User: The target is the ribonuclease VapC from Cytophagales: MGAEYLADTNAVIDLVLGRLPLVSAEWLDQRLDQQLVALSVITRIELLTKIEPATEYAFMQSFVQSVEVFPLDEPVVQQTIRLRQQHRIKLPDAIIAATALVHGLPLLTRNAADFQKITGLVVVDPHDPAQLPAR
The starting design is a 71-residue minibinder: QEEEDEEELSRFTEEELAILLEEFPMLREWLRRSGGPEDPVTRLRAILGRFRRFARALRKWLRRYEEAAAQ

Modelled complex:
């Protein structure tokens, strides 16, 4: 299926923990339900390693089950290398940005400053409902 | 305590919502931020009715919770 957004780790955490504006949370829940949101493998790892207690871990597993996860494959590796050569960007962020670029997807993240200099990367902040298109 | 006649797909009874509110701090936070004139249970039910994926995950958790309580 064709994802329309790549979500970073904090976007998913903020949805689950109720930190997003309600309109944004509904928007993101709907896109996840329609399989329009994908994750980087880095995000999958972080979501499932940071969750305590057991109640929230079980919930998170069920919540992200069947969400598309893009691997760290050769195209993403090559793009990550290019980004690291062009920018002072931490490796996990470079992998996430590279994943979004390779797959042509806007990145859902609150941390626009971390990504703002990357040419071709569209950043959408889910904490700002005005940035979320109706479609 | 009167229960709703038929709970469908994502609807939760008052008893189910009470369990969820006790077990999931994030639902208490969602409720706190939602505001409005209606009672907390009505507001939470309305919110969960709009969040289909989130509600489905909670339903799966409740099923396991109820199975453990029945043993």
């Amino acid at each position: 299926m064709g994802a329309e957004y790549l979500a970073d780790t904090n976007a998913v955490i903020d949805l689950v923990l109720g930190r997003l504006p309600l309109v944004s949370a509904e928007w993101l829940d709907q896109r996840l339900d329609q399989q329009l949101v994908a994750l980087s493998v880095i995000t999958r790892i972080e979501l499932l390693t940071k969750i305590e207690p057991a109640t929230e871990y079980a919930f998170m597993q069920s919540f992200v089950q069947s969400v598309e996860v893009f691997p760290l494959d050769e195209p993403v590796v090559q793009q990550t290398i290019r980004l690291r050569q062009q920018h002072r960007i931490k490796l996990p962020d470079a992998i996430i940005a590279a994943t979004a670029l390779v797959h042509g997807l806007p990145l859902l993240t609150r941390n626009a400053a971390d990504f703002q200099k990357i040419t071709g990367l569209v950043v959408v902040d889910p904490h700002d409902p005005a940035q979320l298109p109706a479609r | 305590q009167e229960e709703e006649d038929e709970e469908e797909l994502s609807r939760f009874t008052e008893e189910e919502l009470a369990i969820l509110l006790e077990e999931f701090p994030m639902l208490r936070e969602w409720l706190r931020r939602s505001g409005g004139p209606e009672d907390p249970v009505t507001r939470l039910r309305a919110i969960l009715g709009r969040f289909r994926r989130f509600a489905r995950a909670l339903r799966k958790w409740l099923r396991r919770y109820e199975e453990a309580a029945a043993q």
Where do they meet?

Advisor: The site spans target Val16 to Asp33 and Thr55 to about Val67. It includes hydrophobic Val16, Leu17, Leu22, Leu32, Phe59 and Phe63, and acidic Glu26, Asp29 and Asp33. All structures and binding changes here are computed rather than measured.

User: What happens with p.Trp30Ser and p.Leu58Asn in the binder?

Advisor: Trp30 rests against target Gly18, and Leu58 against target Phe59. This variant is a far poorer predicted binder than the start, with no reliable placement on the target. Losing hydrophobic bulk may be responsible, though neither replacement is tested alone.

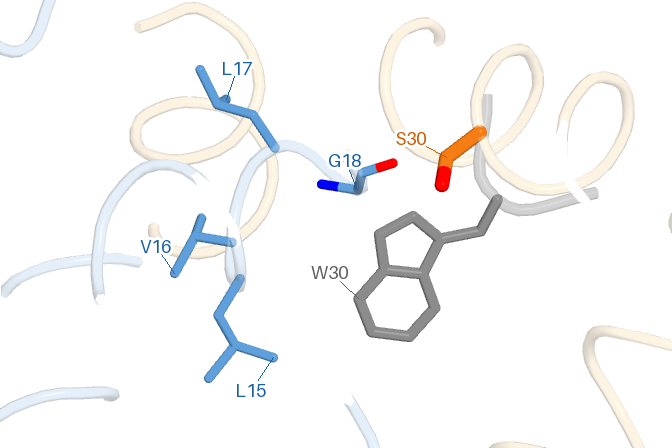
The p.Trp30Ser replacement is overlaid on the earlier pose, with the old side chain gray, the new one orange and target Leu15 to Gly18 blue. Here and below, any dashes link polar atoms that lie close in one sampled model; the text goes by what most predictions agree on, which may be fewer bonds.

User: And p.Arg53Pro?

Advisor: Arg53 touches target Leu32, Asp33 and Phe63 and hydrogen-bonds to the target backbone, while its own backbone bonds to target Asp29. The replacement is predicted to be severely damaging, leaving the binding geometry uncertain. Proline lacks an amide hydrogen, so it probably breaks the Asp29 bond.

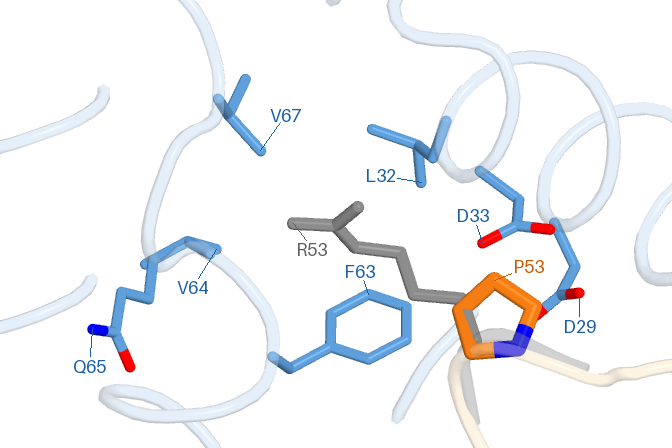
Here p.Arg53Pro is overlaid on the earlier pose near target Asp29, Leu32 and Phe63.

User: What about p.Arg50Phe with p.Phe51Asp?

Advisor: Arg50 forms a salt bridge with target Glu26, and Phe51 lies across target Leu22, Ala25, Glu26 and Asp29. The pair is computed to be highly unfavorable, and no dependable arrangement emerges. Plausibly, this acidic patch disfavors losing a positive partner and gaining a negative one.

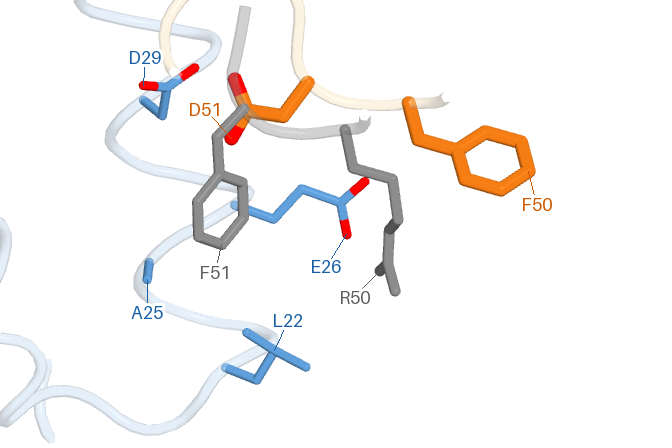
The earlier pose carries p.Arg50Phe and p.Phe51Asp beside target Leu22, Glu26 and Asp29.

User: How do p.Phe51Glu and p.Ala57Tyr fare?

Advisor: Phe51 covers that same patch, while Ala57 meets target Phe59 and Phe63. The variant greatly underperforms in silico and cannot be placed with confidence. Charge repulsion at 51, crowding at 57, or both could explain it.

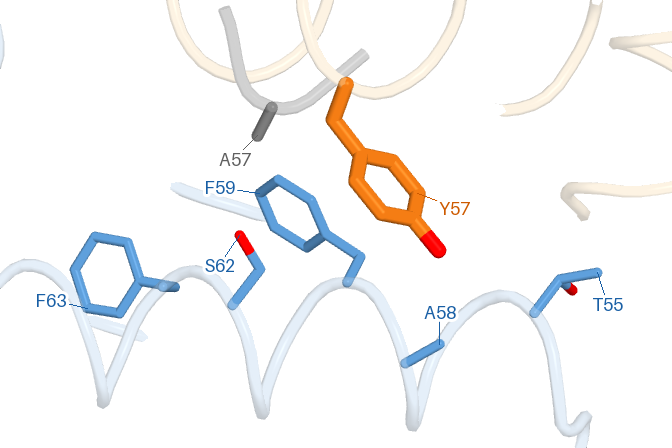
This view shows p.Ala57Tyr near target Phe59, Ser62 and Phe63.

User: And p.Phe24Ser with p.Arg56Lys?

Advisor: Phe24 contacts target Thr55 and Phe59, and Arg56 pairs with target Asp33. The combination is predicted to be tolerated without gain, so the start remains the current lead. Ser24 has no stable contact, while Lys56 keeps the salt bridge. Binder Trp61 picks up target Ala58, perhaps offsetting lost packing.

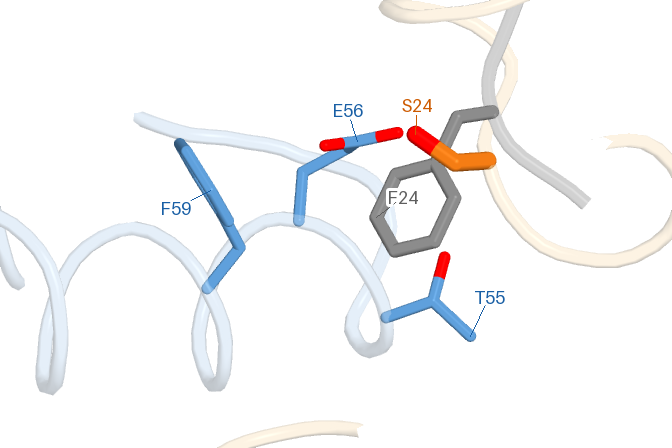
Target Thr55, Glu56 and Phe59 appear beside p.Phe24Ser.

User: What of p.Arg33Tyr with p.Lys60Thr?

Advisor: Arg33 touches target Arg19 and bonds to the backbone of Gly18 and Leu20; Lys60 grazes target Ser62 and Gln65. The variant is computed to be about neutral and is not kept. Tyr33 only brushes Gly18, and Thr60 Ser62, suggesting that those hydrogen bonds contribute little.

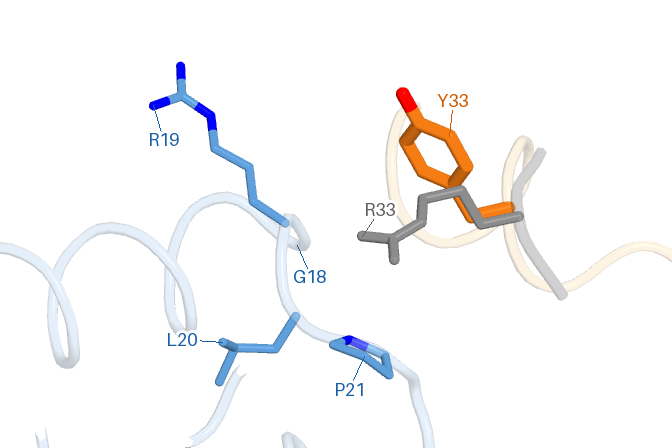
Here p.Arg33Tyr is shown with target Gly18 to Pro21.

User: What does p.Arg53Phe do?

Advisor: Arg53, early in the binder's fifth helix, bonds to the backbone of target Leu32, Phe63 and Gln65. This variant is a better predicted binder and becomes the current lead. Phe53 gives up those bonds, keeps its backbone bond to target Asp29, and nestles against target Leu32, Asp33, Phe63 and Ser66. A ring likely suits this partly hydrophobic spot while preserving the amide hydrogen that proline removes.

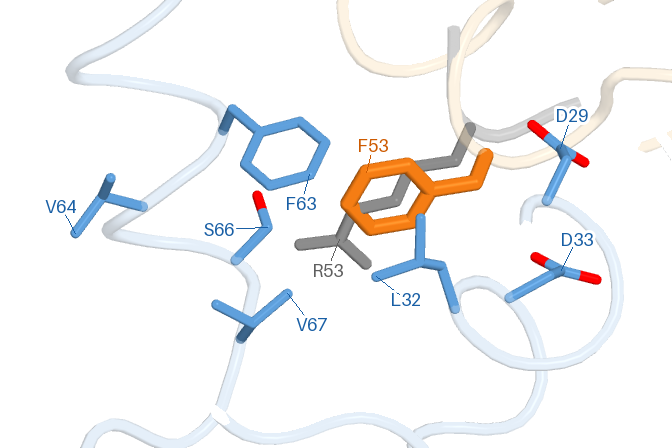
Target Asp29, Leu32, Phe63 and Ser66 are drawn around p.Arg53Phe.

User: And p.Lys60Thr alone?

Advisor: Lys60 now just skims target Ser62. Predicted binding is essentially unchanged, and lysine stays. Thr60 makes no lasting contact, consistent with a peripheral position.

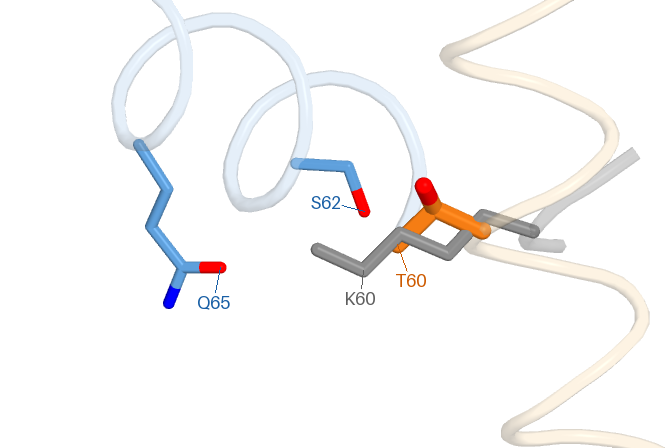
This view shows p.Lys60Thr with target Ser62 and Gln65.

User: How about p.Met26Phe?

Advisor: Met26, in the third helix, currently touches target Val16, Leu17 and Gly18. The variant outperforms the current lead in silico and replaces it. Phe26 keeps Val16 and Leu17 and reaches target Glu56 and Phe59, probably bridging two target helices. Binder Glu23 and Trp30 also gain hydrogen bonds to target Thr55 and Val16, respectively.

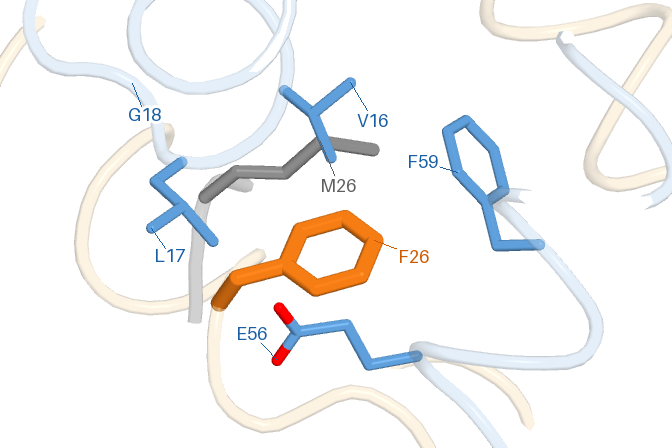
Here p.Met26Phe appears among target Val16, Leu17, Glu56 and Phe59.

User: What happens with p.Trp30Phe and p.Arg33Ala?

Advisor: Trp30 touches target Leu15, Gly18 and Ala25 and bonds to the Val16 backbone; Arg33 meets target Leu22 and bonds to the Leu20 backbone. The pair is computed to be unfavorable and is dropped. Phe30 retains only Gly18, which Ala33 scarcely reaches. Since tyrosine is tolerated at 33, losing the indole may matter more, but this variant cannot separate the two.

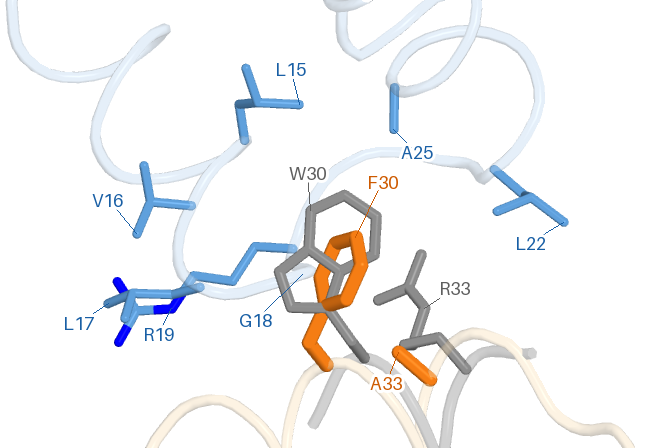
Target Val16, Gly18 and Leu22 accompany p.Trp30Phe and p.Arg33Ala.

User: And p.Glu23Ala?

Advisor: Glu23 hydrogen-bonds through its backbone to target Thr55. The variant performs about equally in silico, so glutamate stays. Ala23 makes the same bond, which presumably needs no particular side chain.

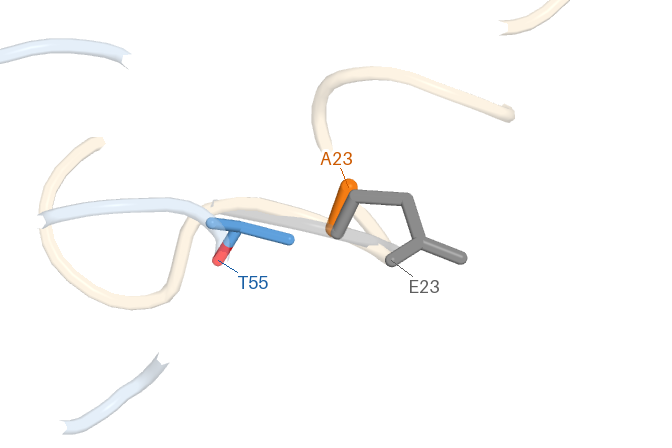
This close-up shows p.Glu23Ala beside target Thr55.

User: What about p.Phe26His with p.Lys60Ile?

Advisor: Phe26 spans target Val16, Leu17, Glu56 and Phe59, and Lys60 now bonds to target Ser66. The result is a poorer predicted binder, so the current lead stands. His26 holds only Leu17, while Ile60 leans on target Ser62. The smaller, more polar ring may fill the hydrophobic patch badly, although the lost lysine bond could contribute.

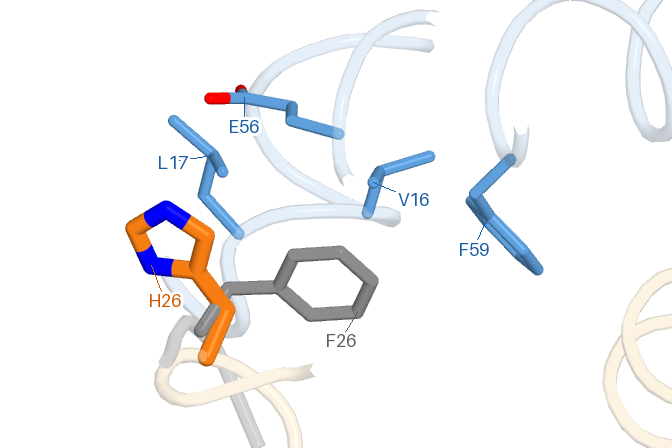
Target Val16, Leu17 and Phe59 are shown with p.Phe26His.

User: And p.Glu29Gln?

Advisor: Binder Glu29 sits against target Gly18. The replacement is computed to be roughly neutral and is not adopted. Gln29 adds contact with target Leu17, but neither that nor the lost charge seems to matter much.

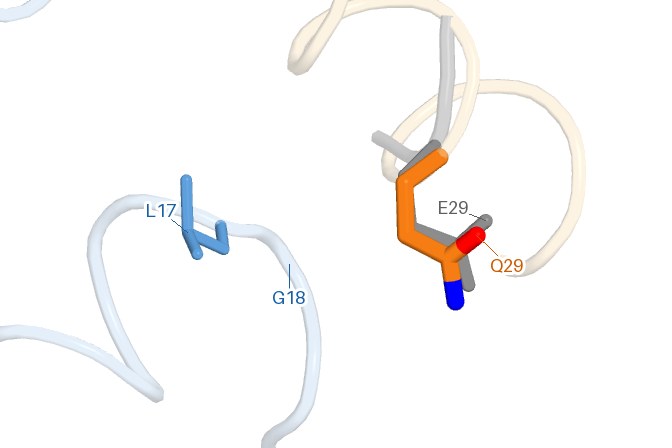
Here p.Glu29Gln appears beside target Leu17 and Gly18.

User: How does p.Phe26Leu fare?

Advisor: Phe26 links target Val16 and Leu17 with Glu56 and Phe59. Leucine is predicted to be damaging, so phenylalanine stays. Leu26 touches only Val16 and Leu17, and binder Trp30 loses its bond to Val16. Hydrophobicity alone appears insufficient: of the residues tried here, phenylalanine seems best shaped to span the gap.

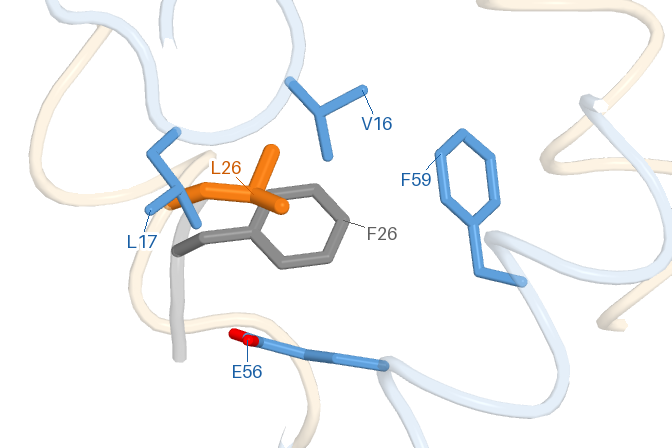
This view places p.Phe26Leu among target Val16, Leu17, Glu56 and Phe59.

User: What of p.Phe24Leu with p.Ala57Val?

Advisor: Phe24, in a loop, touches target Thr55 and Phe59, and Ala57 now contacts only Phe59. The pair is predicted to be advantageous, and this variant becomes the current lead. Leu24 keeps both contacts and adds target Glu56, while Val57 adds target Ser62 and Phe63. Binder Glu23 and Pro25 also settle against Thr55 and Glu56, respectively. A closer fit around this target helix is the likely reason, though neither replacement can be credited alone.

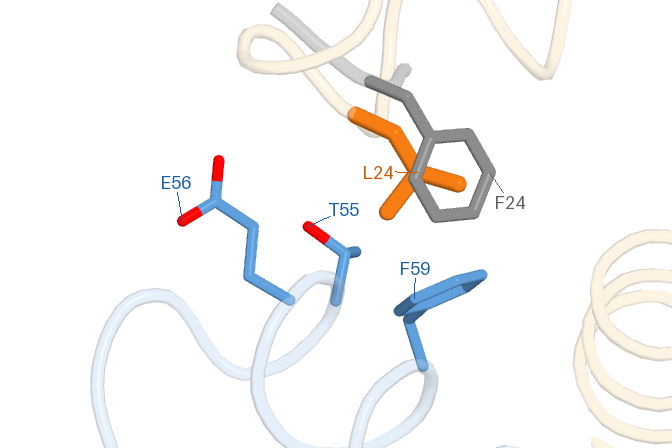
Target Thr55, Glu56 and Phe59 are drawn with p.Phe24Leu.

User: And p.Arg33Leu?

Advisor: Arg33 touches target Gly18 and Leu22 and bonds to the Leu20 backbone. The variant is a comparable predicted binder, and arginine stays. Leu33 keeps only Leu22, again suggesting that the hydrogen bond is dispensable.

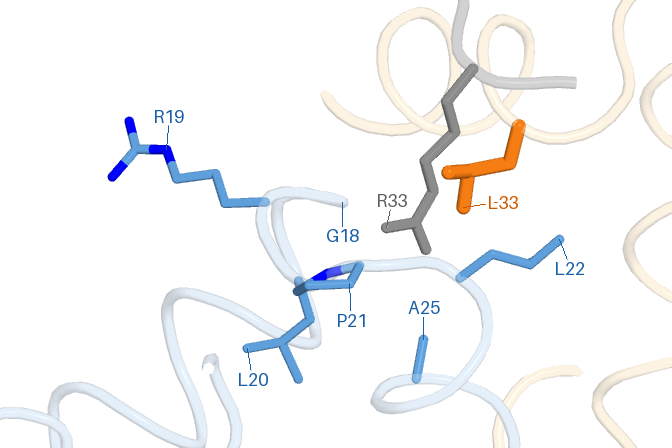
Here p.Arg33Leu is shown near target Gly18, Leu20 and Leu22.

User: What about p.Arg56Lys alone?

Advisor: Arg56 forms a salt bridge with target Asp33. The replacement makes little difference in silico and is not kept. Lys56 preserves the bridge, so either positive side chain apparently serves.

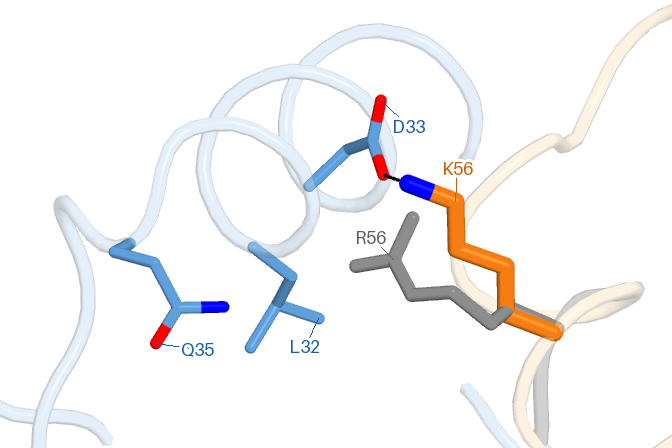
This close-up shows p.Arg56Lys with target Leu32, Asp33 and Gln35.

User: What does p.Phe54Leu do?

Advisor: Phe54 contacts target Phe59, and its backbone bonds to target Asp29. Leucine is predicted to be tolerated without benefit, leaving the current lead in place. Leu54 maintains both interactions, suggesting that this position does not require a ring.

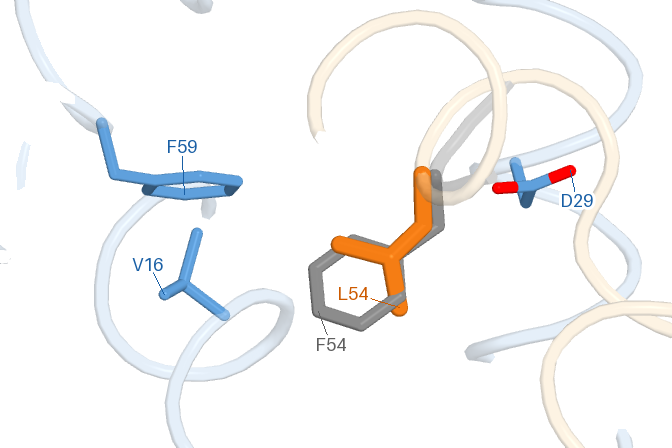
Target Val16, Asp29 and Phe59 appear around p.Phe54Leu.

User: And p.Ala69Gln?

Advisor: Ala69, near the binder's C-terminus, has no persistent target contact. The replacement is computed to be about neutral, and alanine stays. Gln69 makes none either, probably because it lies too far from the interface.

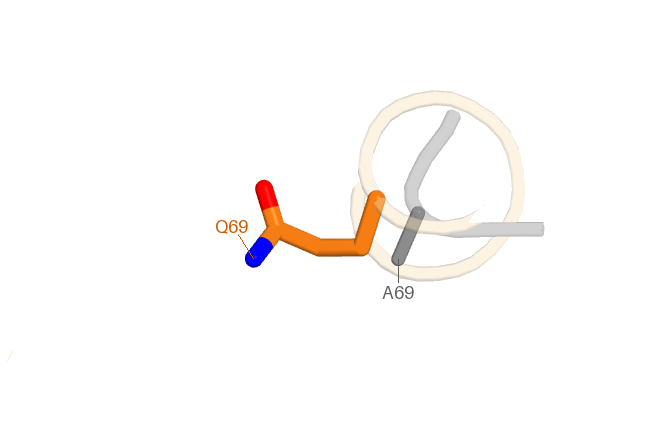
Here p.Ala69Gln is shown with no target residue close enough to draw.

User: Which design is best overall, and what does this target want?

Advisor: The best design carries p.Phe24Leu, p.Met26Phe, p.Arg53Phe and p.Ala57Val. It is a far better predicted binder than the start, with a confidently modelled interface.

Its sequence is: QEEEDEEELSRFTEEELAILLEELPFLREWLRRSGGPEDPVTRLRAILGRFRFFARVLRKWLRRYEEAAAQ

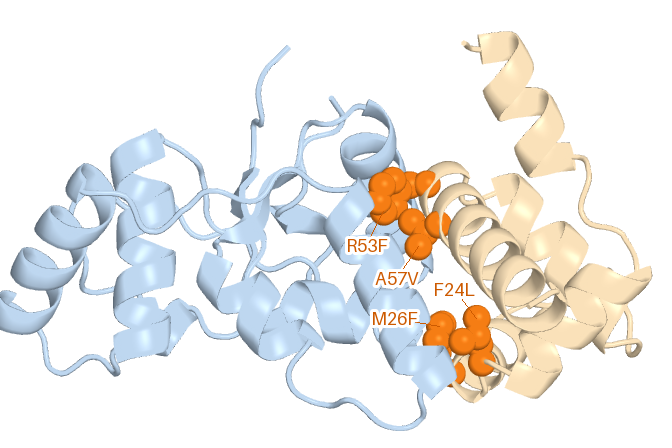
The whole complex shows the target in pale blue and the binder in pale orange, with side chains that differ from the start as orange spheres.

The predictions favor hydrophobic packing bordered by positive charge. On the binder, they favor phenylalanine at 26, spanning target Val16, Leu17 and Phe59, and at 53, against target Leu32 and Phe63. Leu24 and Val57 are favored as a pair around target Phe59, where binder position 54 accepts either leucine or phenylalanine. The backbone of binder residues 52 to 54 bonds to target Asp29, while arginines at 50, 52 and 56 pair with target Glu26 or Asp33; lysine also serves at 56.

Binder Trp30, Phe51 and Leu58 look worth keeping, although that evidence comes from paired replacements. The predictions disfavor proline at 53 and leucine at 26 and, less certainly, histidine at 26, acidic residues at 51 and tyrosine at 57. Positions 23, 29, 33, 60 and 69 each tolerate some change without predicted gain.